A tryptophan on one of the target's helices offers a binder a broad, flat ring to lean against, with more tryptophans and phenylalanines nearby. The target is a pyridoxamine 5'-phosphate oxidase family protein from the Rhizobium/Agrobacterium group, and the binder is a helical miniprotein of 93 residues. All structures and effects on binding here are a model's predictions, not measurements.

Target sequence: MMQLRDMGEQDCLAFLAGHTRGHLACLGEKYPYIVPIQHAYEKDRLFIFSMPGLKIDLLRAHSPACVQVEEFGENRTWKSVLVQGTYDELTDTPARHDERLHAWSLLQKQPFWWEPGSLALNSESEDNPAPSIFFDISIDVVSGRQVV

Starting binder: HHDDDDDDDDDDDEENEEKAEKVQKLRDEAMELFEEVFEERYENSDDEEDREEIRQEQKQLKALMKDMMKLGARNPDELIIFKEQAKAFLRSN

That tryptophan is the target's Trp104, and the binder meets it with its second and third helices. Every substitution below is in the binder, and each mutant is built on and compared with the template, the best design so far.

The first mutant combines Leu79 to Phe, Gln85 to Phe and Ala88 to Gly, all in helix 3. Leu79 rests on target Trp104 and Ala88 on target Phe112, while Gln85 hydrogen-bonds to the target's Trp113 and the backbone of Gln108 and Gln110. Taken as a whole, this mutant may well bind far less tightly than the template. The model cannot place it reliably. Phenylalanine cannot make glutamine's hydrogen bonds and glycine loosens helices, so either could contribute.

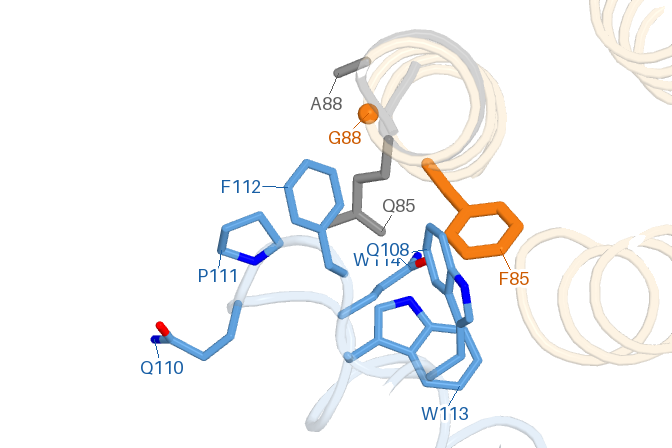
Gln85 to Phe and Ala88 to Gly, laid onto the template's pose near target Gln108, Phe112 and Trp113, with old side chains gray, new ones orange and target residues blue. Here and below, any dashes link polar atoms that lie close in one sampled model; some don't hold up in repeat predictions, and the text doesn't count them.

Next come Leu71 to Gln and Glu78 to His. Leu71 nestles among target Arg100, Leu101, Trp104 and Phe134, and Glu78 hydrogen-bonds to target Ser105 and Gln108. What the pair produces, in the prediction, is much weaker binding. Gln71 finds hydrogen bonds to target Asp92 and Arg100 but leaves the aromatic rings, and His78 loses the bond to Ser105. The binder shifts, pulling its Leu61 and Leu64 off target Trp114. New polar contacts apparently do not repay the lost hydrophobic ones.

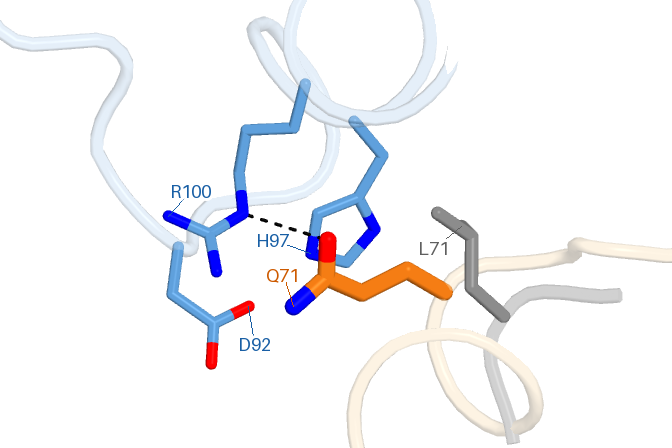
Leu71 to Gln beside target Asp92, His97 and Arg100, with the old binder laid onto the new pose.

Leu64, which lies against target Phe49 and Trp114, now goes to Ile, and Leu71 in its hydrophobic pocket goes to Pro. If tested, this mutant is expected to come out far behind the template. No dependable complex emerges. Proline probably disrupts helix 2, which obscures any effect of isoleucine.

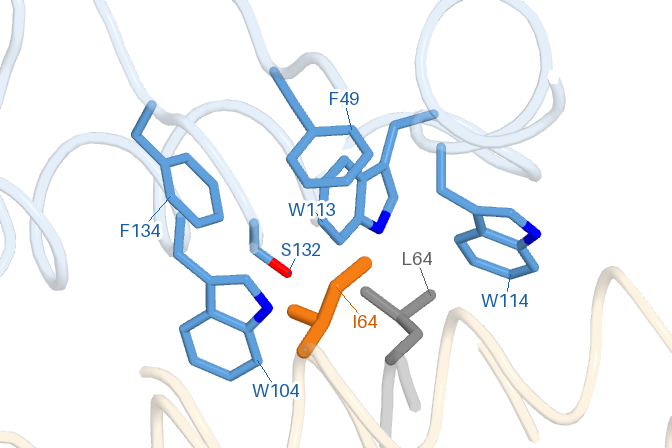
Leu64 to Ile among target Phe49, Trp104 and Trp114.

The following mutant carries Asp67 to Asn, Leu71 to Ala and Phe89 to Arg. Asp67 hydrogen-bonds to the side chain and backbone of target Ser132, Leu71 fills its pocket, and Phe89 covers target Phe112 and Trp114. By the model, the set appears to compromise binding severely. Its placement is uncertain, perhaps because two hydrophobic contacts are given up at once.

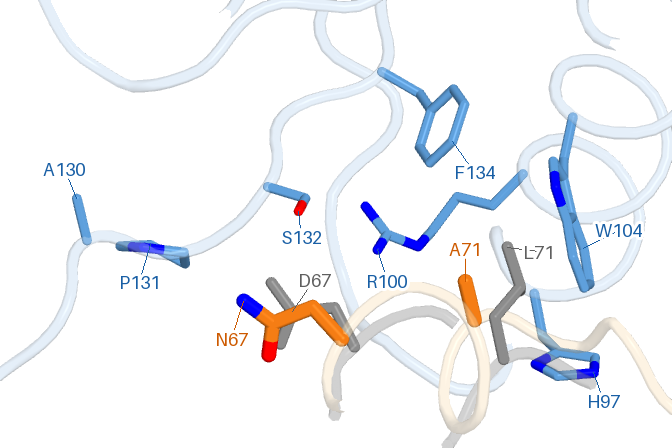
Asp67 to Asn and Leu71 to Ala, laid onto the template's pose near target Trp104, Ser132 and Phe134.

Here Lys59 to Tyr, Glu78 to Leu and Ala86 to Gly are examined. Lys59 grazes target Ser125, Ala86 grazes target Trp114, and Glu78 holds its bonds to target Ser105 and Gln108. Predicted binding is essentially unaffected. Tyr59 reaches target Glu126, and binder Gln56 gains a hydrogen bond to target Ser123. Leu78 still lies against target Trp104 and Ser105 and keeps the backbone bond to Gln108, suggesting that glutamate's side-chain bonds are dispensable. The template stays.

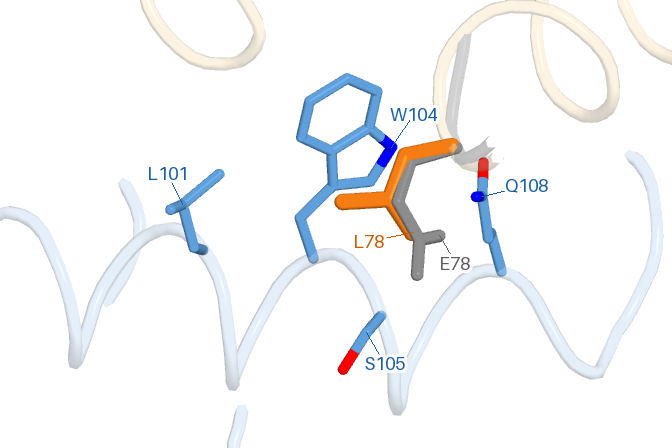
Glu78 to Leu beside target Leu101, Trp104, Ser105 and Gln108.

Glu78 to Leu returns, with Gln60 to Arg and Phe89 to Tyr. Glu78 borders target Trp104, Gln60 touches target Leu121, and Phe89 meets target Phe112, Trp114 and Glu115. Under these substitutions, computed binding is better, and all three enter the template. Arg60 only skims target Ser118 and Ser123, Tyr89 retains the aromatic partners, and Leu78 sits as in the previous mutant. Leucine plausibly suits the neighbouring tryptophan, but it also appeared without a gain, so the credit belongs to the combination.

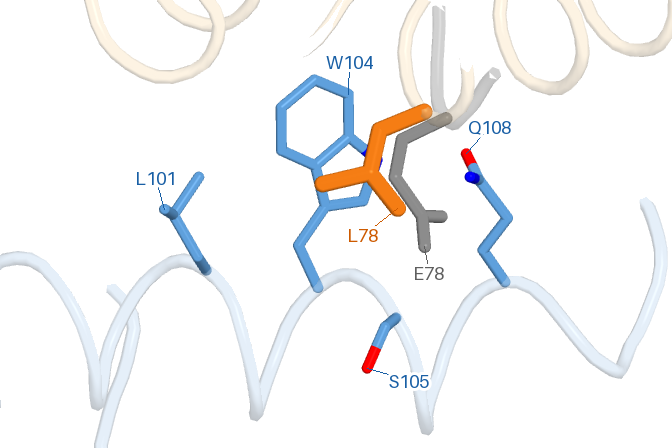
Glu78 to Leu, with target Trp104, Ser105 and Gln108 alongside.

Now helix 2 receives Leu64 to Phe, Asp67 to Thr and Leu71 to Ala. The leucines contact the target's aromatic rings, and Asp67 grips target Ser132. Taken together, these may well leave the binder holding far less tightly than the template. The model settles on no clear arrangement. Crowding at 64, a shorter reach at 67 and a cavity at 71 are all possible causes.

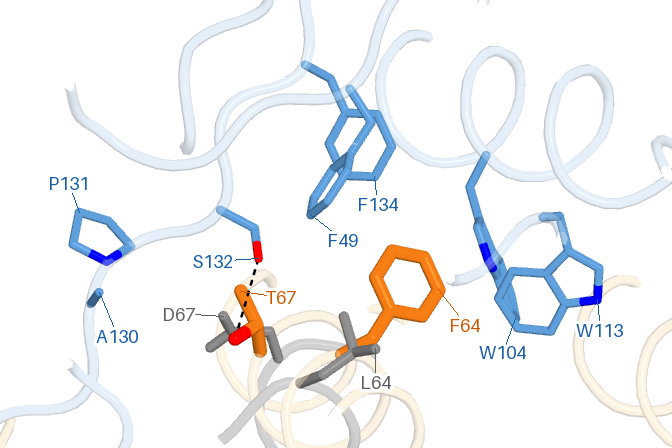
Leu64 to Phe and Asp67 to Thr near target Phe49, Trp113 and Ser132.

Gly72 to Met and Ser92 to Asp alter binder residues that only brush target Trp104 and Phe112, respectively. What they produce is much weaker predicted binding, with no trustworthy docking. The old contacts are too light to explain this, though glycine may occupy a spot too tight for a side chain.

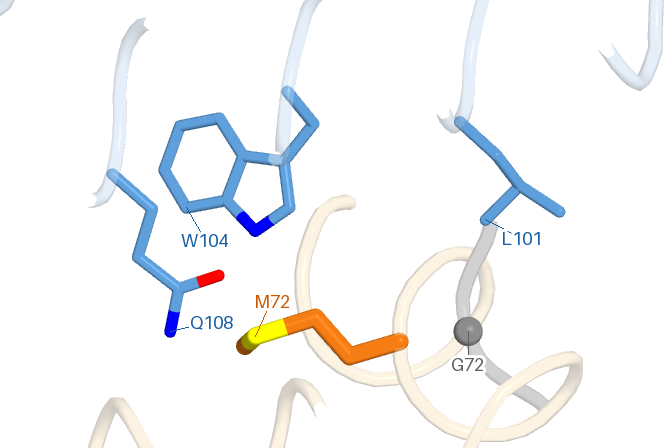
Gly72 to Met near target Leu101, Trp104 and Gln108.

Asp67 to Val, Met68 to Val and Gln85 to Phe follow. Asp67 and Gln85 supply hydrogen bonds, while Met68 extends among target Trp104, Trp113 and Phe134. If tested, the mutant should fall well behind the template, according to the model. Its position on the target is unresolved. Neither polar role can survive, and valine is probably too short to replace methionine.

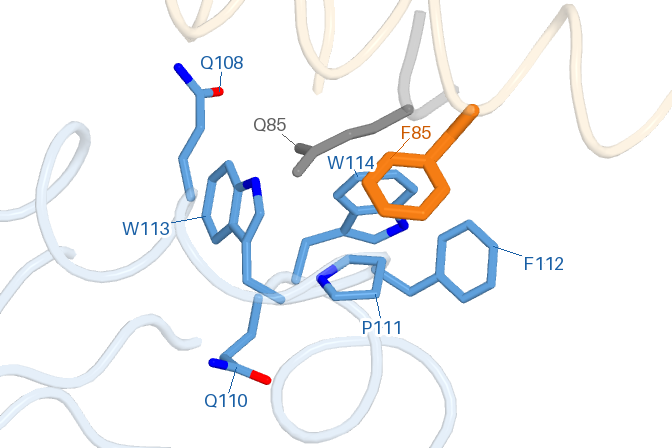
Gln85 to Phe, laid onto the template's pose beside target Gln108, Gln110 and Trp113.

Glu18 to Arg and Lys25 to Glu reverse charges on helix 1, which has no lasting target contact at either position. They come with Asn75 to Ser, in the loop touching target Leu101. In the prediction, the trio appears to be neutral and is not kept. The new charges remain unengaged and Ser75 only grazes Leu101, so that contact seems to matter little.

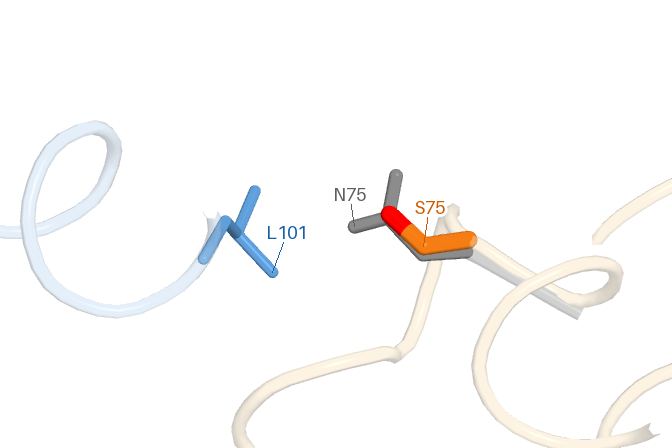
Asn75 to Ser beside target Leu101.

Here we examine Leu61 to Pro, Gly72 to Val and Phe82 to Tyr. Leu61 skims target Trp114, Gly72 skims target Trp104, and Phe82 sits against target Trp113 and Trp114. Modelled binding is greatly diminished, and no firm binding mode is found. Proline in helix 2 is an obvious suspect, although valine or the added hydroxyl could also fit poorly.

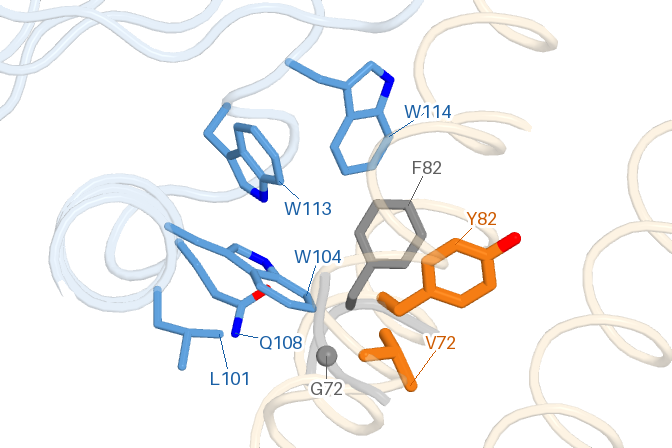
Phe82 to Tyr and Gly72 to Val, laid onto the template's pose near target Trp104, Trp113 and Trp114.

Consider Lys59 to Arg, Asn75 to Tyr and Leu78 to Ile. In this template Lys59 has no regular partner, Asn75 touches target Leu101, and Leu78 leans on target Trp104 and Ser105. Under this set, predicted binding is far worse. With the geometry left uncertain, we can only suggest that tyrosine is too bulky for the loop or that isoleucine branches too near the backbone.

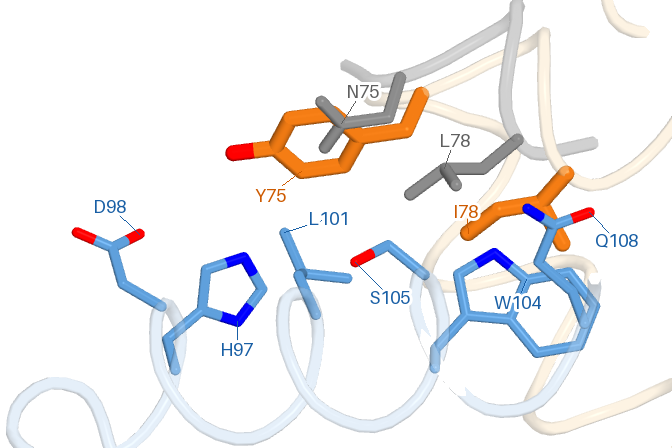
Leu78 to Ile and Asn75 to Tyr near target Leu101, Trp104 and Ser105.

Gly72 to Ala adds a methyl group near target Trp104, while Gln85 to Phe replaces the amide bonded to target Gln108, Gln110 and Trp113. As a pair, they may well make binding far less tight than the template's. The model again fails to seat the binder convincingly. Both positions have fared badly whenever changed, so the blame cannot be divided.

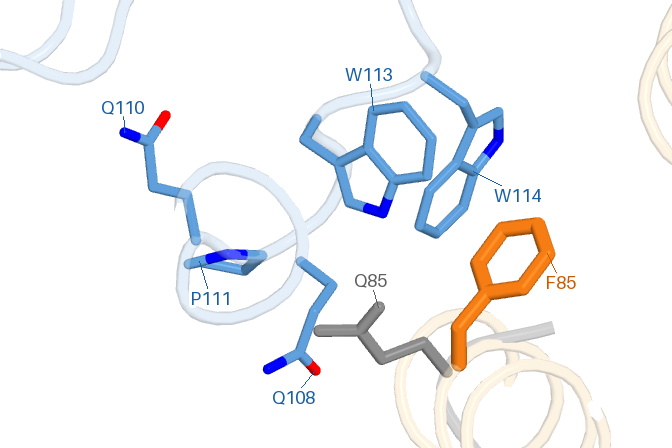
Gln85 to Phe among target Gln108, Gln110, Trp113 and Trp114.

Leu71 to Phe and Phe82 to Trp enlarge the residues facing the target's Leu101 pocket and its Trp113 and Trp114, respectively. What this produces in the model is much weaker binding. Phe71 gains target Ser132 but loses Leu101, and Trp82 adds target Trp104. The binder shifts, and its Gln85 loses the bond to the backbone of target Gln110. The larger rings probably push a close fit out of register.

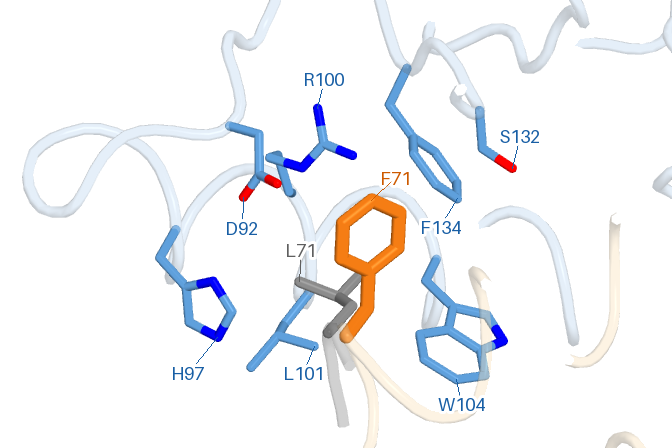
Leu71 to Phe among target Arg100, Leu101, Trp104 and Phe134.

Leu64 to Gln changes the residue against target Phe49 and Trp114, and Ala86 to Gly trims one at the edge of Trp114. If tested, the pair is predicted to land far behind the template. No reliable pose results. Gly86 was tolerated in an earlier mutant, which points toward Gln64, a polar amide on a nonpolar surface.

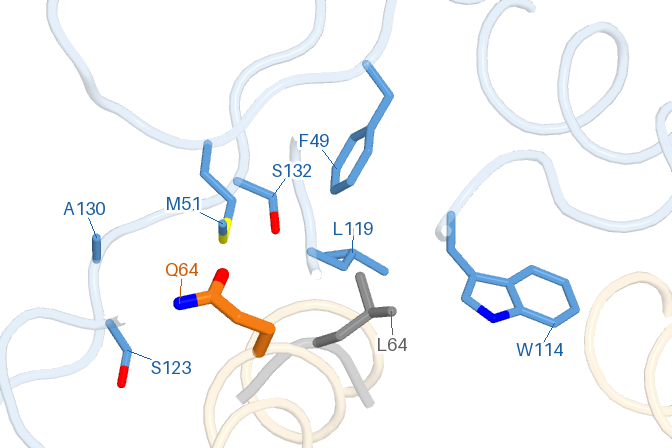
Leu64 to Gln near target Phe49, Met51 and Trp114.

Arg60 to Val accompanies Leu71 to Ser. Arg60 lightly meets target Ser118 and Ser123, whereas Leu71 is enclosed in its pocket. By the prediction, these appear to compromise binding badly, leaving the complex ill-defined. Serine is the likelier cause, since it can neither fill the pocket nor match its hydrophobic walls.

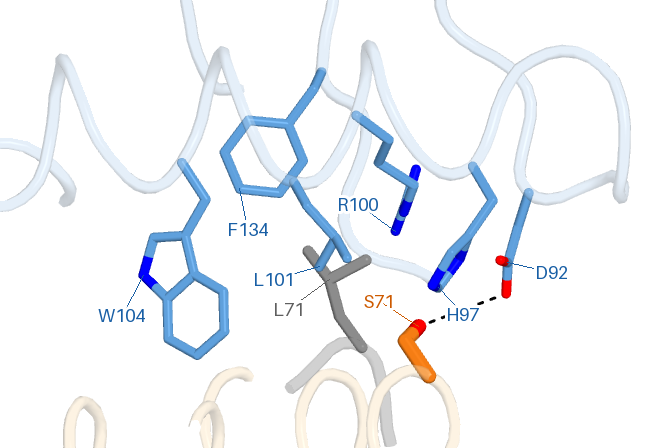
Leu71 to Ser among target Arg100, Leu101, Trp104 and Phe134.

Here Leu61 to Met and Ala86 to Leu are examined, both at positions that just reach target Trp114. Computed binding is enhanced, and both join the template. Met61 now lies properly against the ring, while Leu86 still only grazes it. Methionine's long, flexible chain may close a gap, though leucine could also help by stabilising the binder's helices.

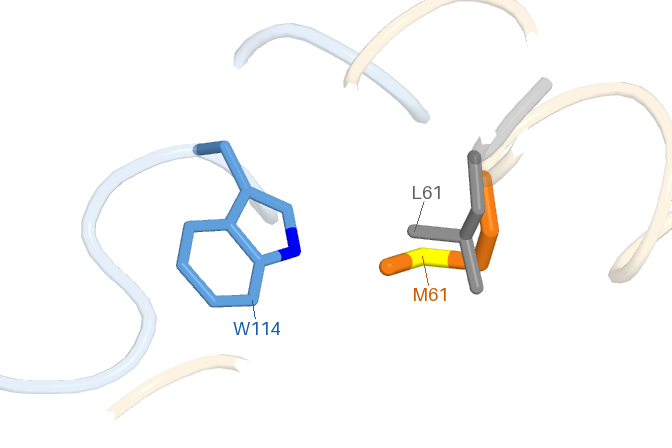
Leu61 to Met beside target Trp114.

Glu39 to Lys and Gln56 to Lys add positive charge where the template has no persistent target contact. Under them, predicted binding is about the same, and the template stands. Neither lysine finds a lasting partner, which probably explains the indifference.

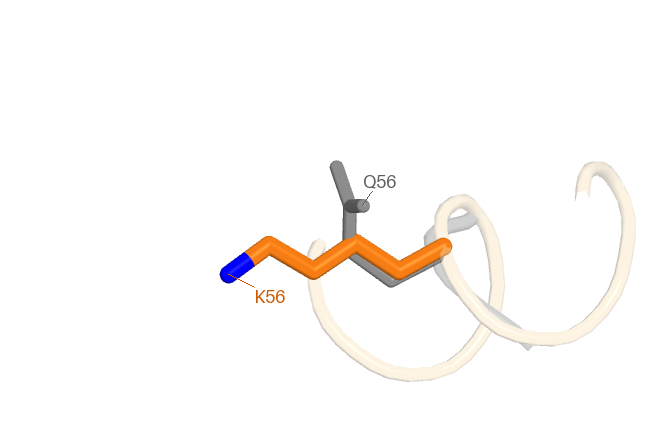
Gln56 to Lys, with no target residue close enough to be drawn.

The best design overall therefore carries Gln60 to Arg, Leu61 to Met, Glu78 to Leu, Ala86 to Leu and Phe89 to Tyr. It is predicted to bind far better than the starting design, and its interface is modelled with confidence.

Final binder: HHDDDDDDDDDDDEENEEKAEKVQKLRDEAMELFEEVFEERYENSDDEEDREEIRQEQKRMKALMKDMMKLGARNPDLLIIFKEQLKAYLRSN

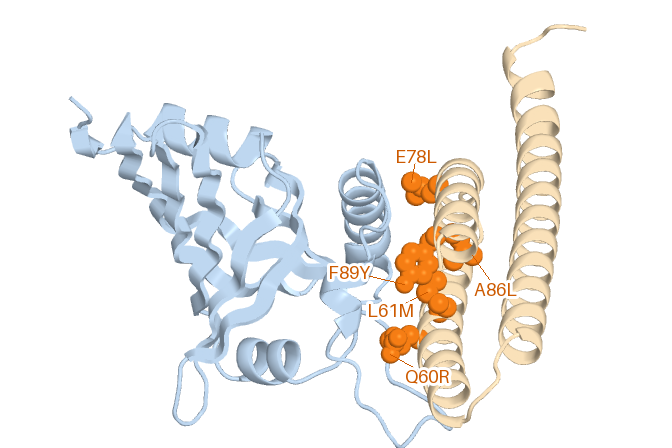
The whole final complex, with the target pale blue, the binder pale orange and side chains that differ from the start as orange spheres.

For this target, the predictions favor closely fitted hydrophobic side chains over its aromatic surface. The binder's Leu71 fills the pocket by target Trp104 and Phe134, with Met68, Leu78, Leu79 and Phe82 also gathered around Trp104. The binder's Met61, Leu64, Phe82 and Tyr89 cover target Trp114, and its Ala88 and Tyr89 meet target Phe112. Polar groups belong where they have specific partners: binder Gln85 with target Trp113 and the nearby backbone, and binder Asp67 with target Ser132. At the rim, binder Lys59 and Lys70 form salt bridges with target Glu126 and Asp92, respectively.

Because the substitutions came in groups, the cautions rest on patterns. The predictions favor keeping the binder's Leu64, Asp67, Leu71, Gly72, Phe82 and Gln85, since every mutant altering one of them fared far worse. They argue against proline in helix 2, against smaller or polar residues at the hydrophobic contacts, and against larger rings where the fit is already close. Charge changes away from the interface offer no evident gain. The predicted improvements come from mutants that adjust the edges of the aromatic patch and leave its centre intact.